Interviewer: The target is a DUF7793 domain-containing protein from a Flavobacteriales bacterium: MLSPLTNAMNEQLETDAAILRKAPDGALEVRFKPNVTLDKEKIAQILDARESLCGSGRYPVLVVLPKDFDFEVDAISHDHYQDRGLEQCTYAVAWDAGSELGERLVEMFYTYFPQRFPVRVFRSEEDARGWLQEGPE

The starting nanobody, numbered sequentially along its chain, is: QVQLVESGGGLVQAGGSLRLSCAASGFTFDDYDMAWFRRAPGKEREFVAAILADFGLTFYTDSVKGRFTISRDHAKNTVSLQMNSLRPEDTAVYYCATHEVHKNPLYWGQGTRVTVSA

Computed backbone of the complex, before any changes:
């Protein structure tokens, strides 16, 4: 078996608000662009892209928010995951929230709309990635 | 220790209004977010509205936006949901909920029934 990691992990998709890619460590990364305004439509695009990149696989997901962003109320007032079946291709989600505001919004969202996969919120990308690797599974 | 008690539910005709109230004890609002959820017959509980402890932000699900208003009174330790232009689809048991900022779990009230007749 030869180096399976050499070429397969560069698949990525770009949406209005984020770049999504399969990372060399096996995580599906969702990296938000700087200075975005988050809304329901942008989140739907990101989740569509997550579904496309997952294919038939199942991945730990790292989400990175920028330190500065704006948002519309509809970004956190809906269960954006409803009827998508993303738990079938998601082991866990870890967030680097980027800021105190980001942390509060993400925590509120998952508190009010619990998901069938483990979720943790952090203030650093290193901690978030470490949690995924140590494995809630 | 955290206790939430809802009141103000009842029977109302479509197009009417109701004001729900939630009396909170065991905490002060400074560190707690407050929310309303509802459960219609045969359905799962769904988010209706929330008001954050800090930032002063309010949130509403699309189906109630423009018709419902969440507010709170720090002096009385209460949160309210003013429901205008009610529709039969708003028929549900309405629950008050809260959580301490940065913490789980979510605490729930017992619910108050709202029935909107055609």
């Amino acid at each position: 078996m030869l180096s399976p990691l050499t070429n397969a992990m560069n698949e990525q998709l770009e949406t209005d608000a984020a770049i999504l890619r399969k990372a060399p460590d096996g995580a599906l990364e969702v990296r938000f662009k700087p200075n975005v305004t988050l809304d329901k439509e942008k989140i739907a695009q990101i989740l569509d892209a997550r579904e496309s990149l997952c294919g038939s696989g199942r991945y730990p997901v790292l989400v990175v928010l920028p330190k500065d962003f704006d948002f519309e109320v509809d970004a956190i007032s809906h269960d954006h995951y409803q009827d998508r079946g993303l738990e079938q291709c998601t082991y866990a989600v870890a967030w680097d929230a980027g800021s105190e505001l980001g942390e509060r919004l993400v925590e509120m969202f998952y508190t009010y709309f619990p998901q069938r996969f483990p979720v943790r919120v952090f203030r650093s990308e290193e901690d978030a990635r470490g949690w995924l690797q140590e494995g809630p599974e | 220790q955290v206790q939430l008690v809802e009141s103000g539910g009842g029977l109302v005709q479509a197009g009417g209004s109701l004001r729900l109230s939630c009396a909170a004890s065991g905490f002060t609002f400074d560190d707690y977010d407050m929310a309303w959820f509802r459960r219609a017959p045969g359905k799962e509980r769904e988010f209706v509205a929330a008001i954050l402890a800090d930032f002063g932000l309010t949130f509403y699900t699309d189906s109630v936006k423009g018709r419902f208003t969440i507010s709170r009174d720090h002096a009385k330790n209460t949160v309210s949901l003013q429901m205008n232009s009610l529709r039969p689809e708003d028929t549900a048991v309405y629950y008050c909920a809260t959580h301490e900022v940065h913490k789980n779990p979510l605490y729930w009230g017992q619910g108050t029934r709202v029935t909107v007749s055609a």

All structures and binding outcomes here are computed predictions, not measurements.

What does L52W/L57D/N104H do?

Designer: It ranks lower than the start. Originally, binder Leu52 rests against target Met108, Leu57 grazes target Phe71, and Asn104 hydrogen-bonds to target Thr111. The mutant has no reliable predicted placement, so the contacts cannot show which mutation is responsible.

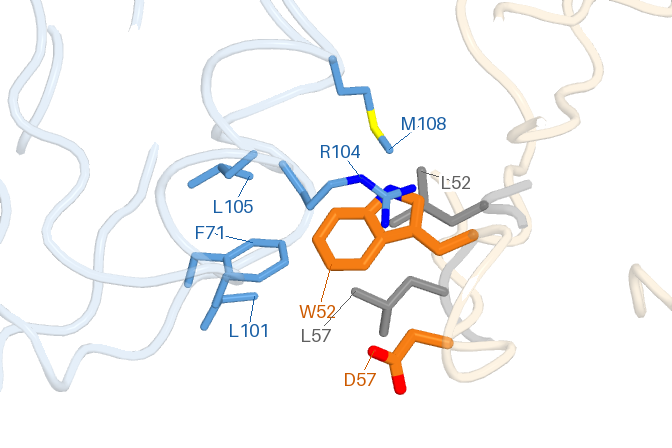
L52W and L57D, with old side chains gray, new ones orange, and target residues including Phe71 and Met108 blue. In every panel, a dashed line is a polar contact in that particular model; only those that persist from model to model count as bonds in the text.

Interviewer: Again from the start, what about L52Y/F59Y/V101Y?

Designer: It comes out far behind in the prediction, with no trustworthy pose. Binder Phe59 normally lies against target Phe71, Val73, Ile76, Leu105 and Met108, a greasy patch that may suit a hydroxyl poorly. The other two tyrosines add bulk beside target Met108 and Arg104, which could also matter.

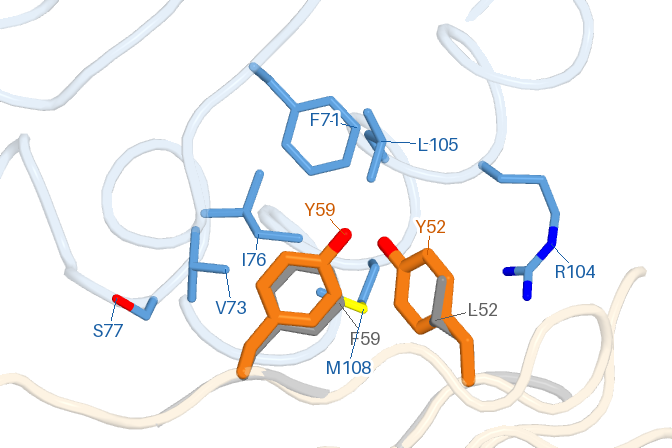
F59Y and L52Y, laid onto the earlier pose, near target Phe71, Val73, Ile76 and Met108.

Interviewer: And D54S/V101P/H102R?

Designer: That is expected to be a much weaker binder, and its placement is uncertain. It removes binder Asp54's salt bridge to target Arg104 and replaces the valine touching that arginine. It also replaces binder His102, which contacts target Glu103 and hydrogen-bonds to Glu107. Proline might additionally distort CDR3.

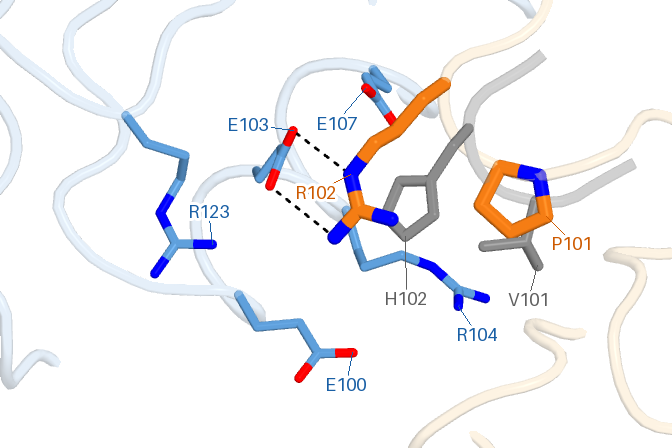
H102R and V101P beside target Glu103, Arg104 and Glu107.

Interviewer: How does D54S/H102G compare with the start?

Designer: It ranks far lower, again without a dependable pose, even though binder Val101 stays. Serine cannot form the salt bridge to target Arg104, and glycine has no side chain to lay against target Glu103 and Glu107. Either loss could be responsible.

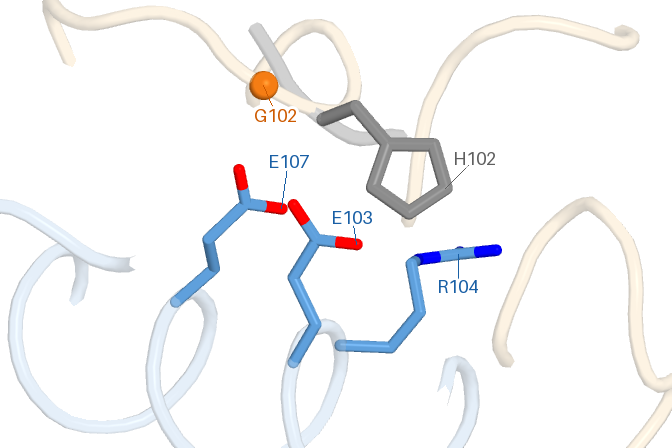
H102G with target Glu103, Arg104 and Glu107.

Interviewer: What happens with T58L/L106M?

Designer: It is predicted to improve binding and becomes the best design so far. Binder position 58 makes no consistent target contact before or after, and Met106 touches target Thr111 and Tyr112 as leucine did. Binder Asn104 even loses its hydrogen bond to Thr111, so the contacts don't explain the gain.

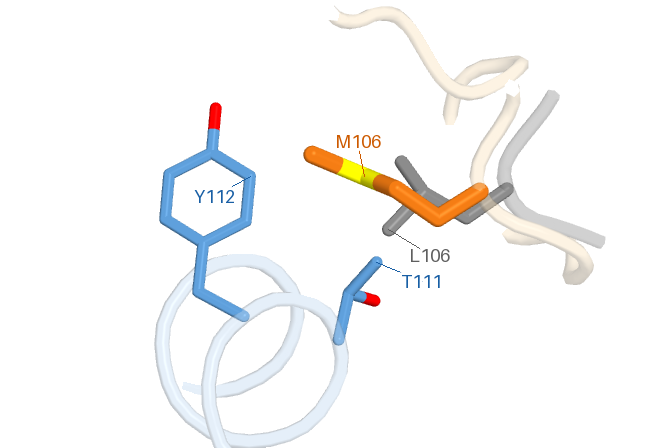
L106M next to target Thr111 and Tyr112.

Interviewer: Carrying those two forward, what does F55W/L57G/H102N do?

Designer: It falls far behind in the prediction and cannot be placed with confidence. Beforehand, binder Phe55 sits against target Glu100, Leu101 and Arg104, while Leu57 just brushes Leu101. Tryptophan may fit poorly, glycine may loosen CDR2, and asparagine may not reproduce histidine's contacts with target Glu103 and Glu107.

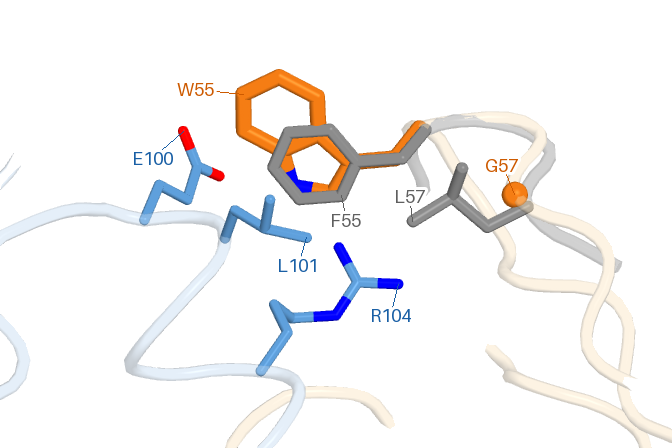
F55W and L57G near target Glu100, Leu101 and Arg104.

Interviewer: And L52S/D54W/H102N?

Designer: It is predicted to impair binding severely, leaving no clear pose. The binder gives up a hydrophobic contact with target Met108, an acid paired with target Arg104, and the histidine bonded to target Glu107. Their separate costs are unknown.

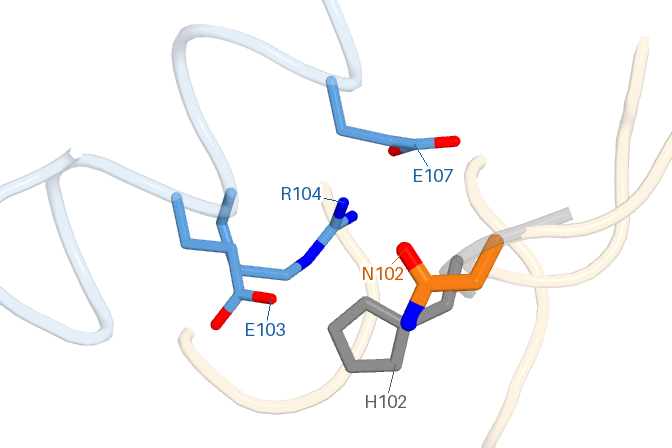
H102N alongside target Glu103, Arg104 and Glu107.

Interviewer: What about A53D/F55K?

Designer: This mutant ranks far lower, with its position unresolved. Binder Ala53 only skims target Arg104, whereas Phe55 covers that residue and target Leu101. Lysine removes the ring and could bring a positive charge near the arginine, which the added aspartate may not offset.

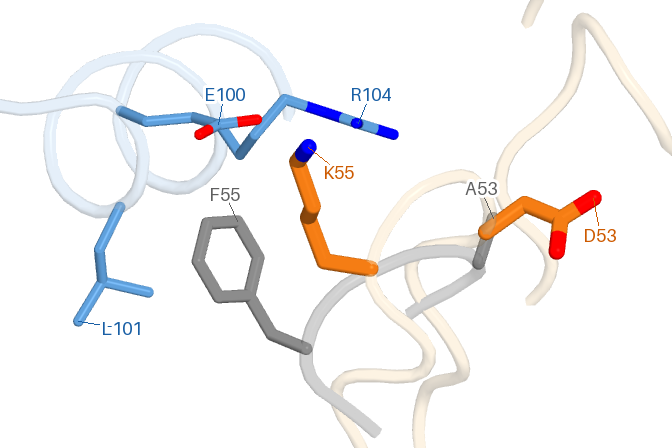
F55K and A53D with target Glu100, Leu101 and Arg104.

Interviewer: How does A35W/V101Q fare?

Designer: It is expected to be a far weaker binder, and no convincing pose emerges. Binder Ala35 lightly touches target Tyr112, where tryptophan may lack room. Binder Val101 leans on target Arg104, and polar glutamine may cover the arginine's hydrocarbon stem less well.

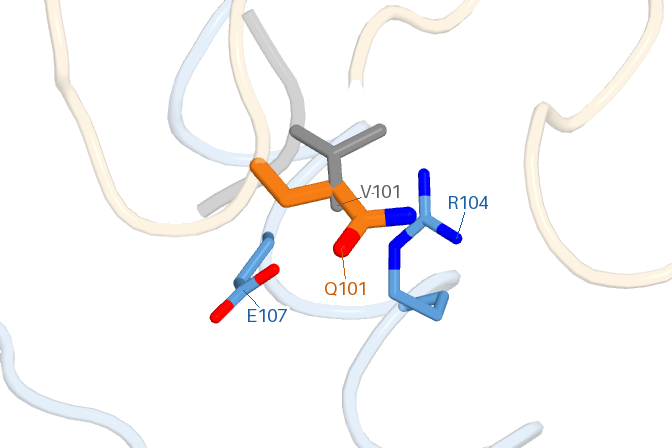
V101Q beside target Arg104 and Glu107.

Interviewer: And N104Y/M106Y?

Designer: The prediction puts it far behind, without a reliable placement. Binder Asn104 has only a glancing contact with target Thr111, while Met106 lies against Thr111 and Tyr112. Two rigid rings might crowd this end of the target helix.

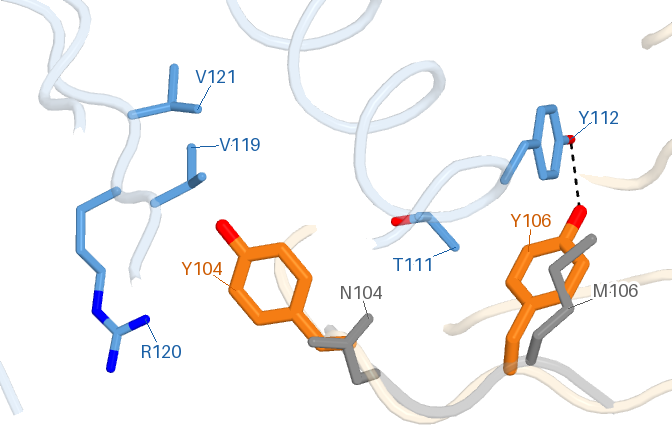
M106Y and N104Y near target Thr111, Tyr112 and Val119.

Interviewer: What does L52A/N104R do?

Designer: It comes out ahead in the prediction and is now the best design so far. Binder Ala52 still touches target Met108. The binder's new Arg104 rests on target Thr111 and reaches the backbone of target Val119 with a hydrogen bond.

Elsewhere, binder Asp33 gains contact with target Met108, binder Phe47 meets target Phe113, and the backbone of binder Tyr60 hydrogen-bonds to target Ser77. The smaller alanine may let the surfaces settle closer while arginine extends the interface, but neither mutation is tested alone.

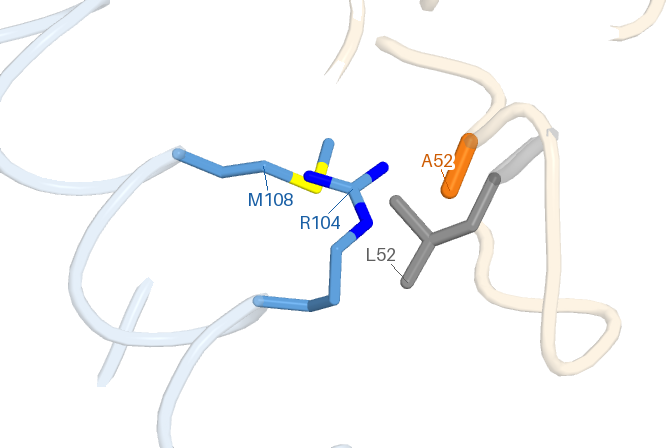
L52A with target Arg104 and Met108.

Interviewer: From that design, what about A52S/R104N/M106L?

Designer: It ranks lower. Binder Ser52 keeps the contact with target Met108, and Leu106 keeps those with target Thr111 and Tyr112. Binder Asn104, however, hardly reaches Thr111 and lacks the bond to target Val119. That loss is a plausible cause, though serine's polarity may contribute.

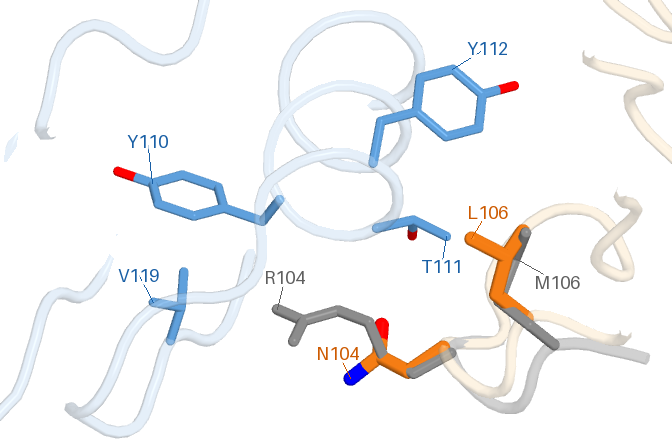
M106L and R104N near target Tyr110, Thr111, Tyr112 and Val119.

Interviewer: And F55D/H99F?

Designer: It is predicted to impair binding greatly, and the pose is uncertain. Binder His99 touches target Thr111 and hydrogen-bonds to Tyr112, a bond phenylalanine's side chain cannot make. Aspartate at binder position 55 replaces a ring against target Leu101 with a charge that target Glu100 might repel.

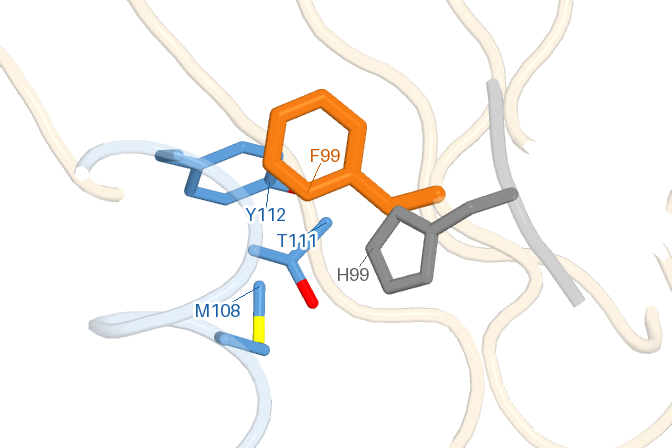
H99F, laid onto the earlier pose, with target Met108, Thr111 and Tyr112.

Interviewer: How does L58V/H102L/M106L do?

Designer: It is expected to be a stronger binder and becomes the best design so far. Binder Leu102 gives up histidine's hydrogen bond to target Glu107 but spreads across target Glu103, Arg104 and Glu107, probably along their hydrocarbon stems. The binder's Arg104 now forms a salt bridge with Glu107 and touches target Tyr110.

Binder Val58 grazes target Val73, Leu106 retains methionine's partners, and Asp33 loses contact with target Met108. The rearrangement around Glu107 may explain the gain, although all three mutations arrive together.

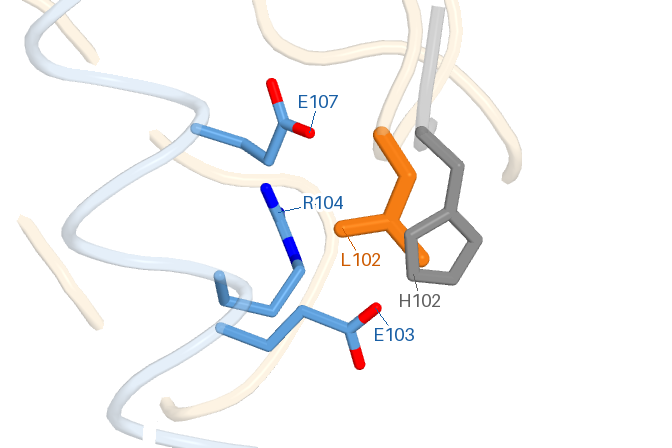
H102L alongside target Glu103, Arg104 and Glu107.

Interviewer: With those in place, what does D54E/V101W do?

Designer: It ranks far lower. Binder Glu54 keeps the negative charge but loses the salt bridge to target Arg104 and sits near target Glu100, a like charge. Binder Trp101 touches Glu100 as well as valine's partner, target Arg104. Binder Asp33 regains target Met108, while the binder's Arg104 loses target Tyr110. The poorer charge pairing may outweigh any added packing, or tryptophan's bulk may itself disturb the site.

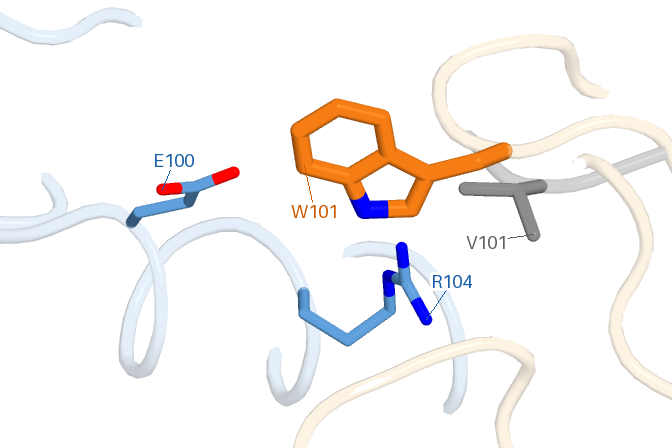
V101W beside target Glu100 and Arg104.

Interviewer: Which design is best overall?

Designer: The one carrying L52A/T58V/H102L/N104R, which ranks far higher than the start: QVQLVESGGGLVQAGGSLRLSCAASGFTFDDYDMAWFRRAPGKEREFVAAIAADFGLVFYTDSVKGRFTISRDHAKNTVSLQMNSLRPEDTAVYYCATHEVLKRPLYWGQGTRVTVSA

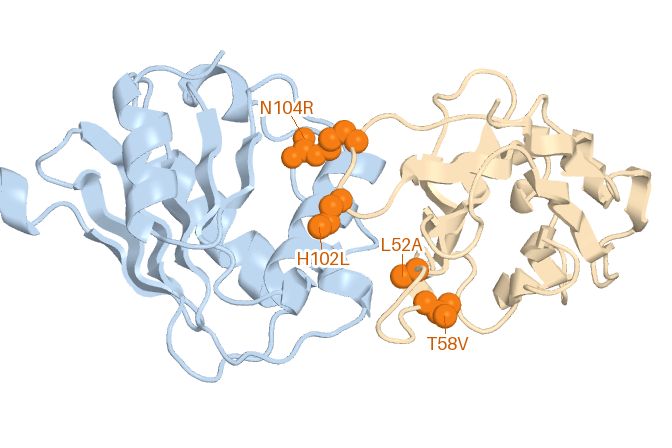
The final complex, with the target pale blue, the binder pale orange, and side chains that differ from the start as orange spheres.

Interviewer: What does this target want from a binder?

Designer: The predictions favor hydrophobic cover for its helices. Binder Phe59 covers target Val73, Ile76, Leu105 and Met108, and binder Phe55 covers target Leu101. Target Tyr112 is surrounded by binder Ala35, Phe37, Phe47, Ala50, Leu106 and the hydrogen-bonding His99. Methionine also serves at 106.

They also favor matched charges: binder Asp33 and Asp54 with target Arg104, binder Asp62 with target Lys40, and a long binder arginine at 104 reaching target Glu107 and the Val119 backbone. Alanine suits binder position 52, while valine at 101 and leucine at 102 lie against charged target side chains.

Mutants rank lower when they put large rings at binder positions 35, 52, 101, 104 or 106, or replace Asp54, Phe55, Phe59 or His99. Each of those mutations comes with others, so these are patterns to avoid rather than verdicts on single residues.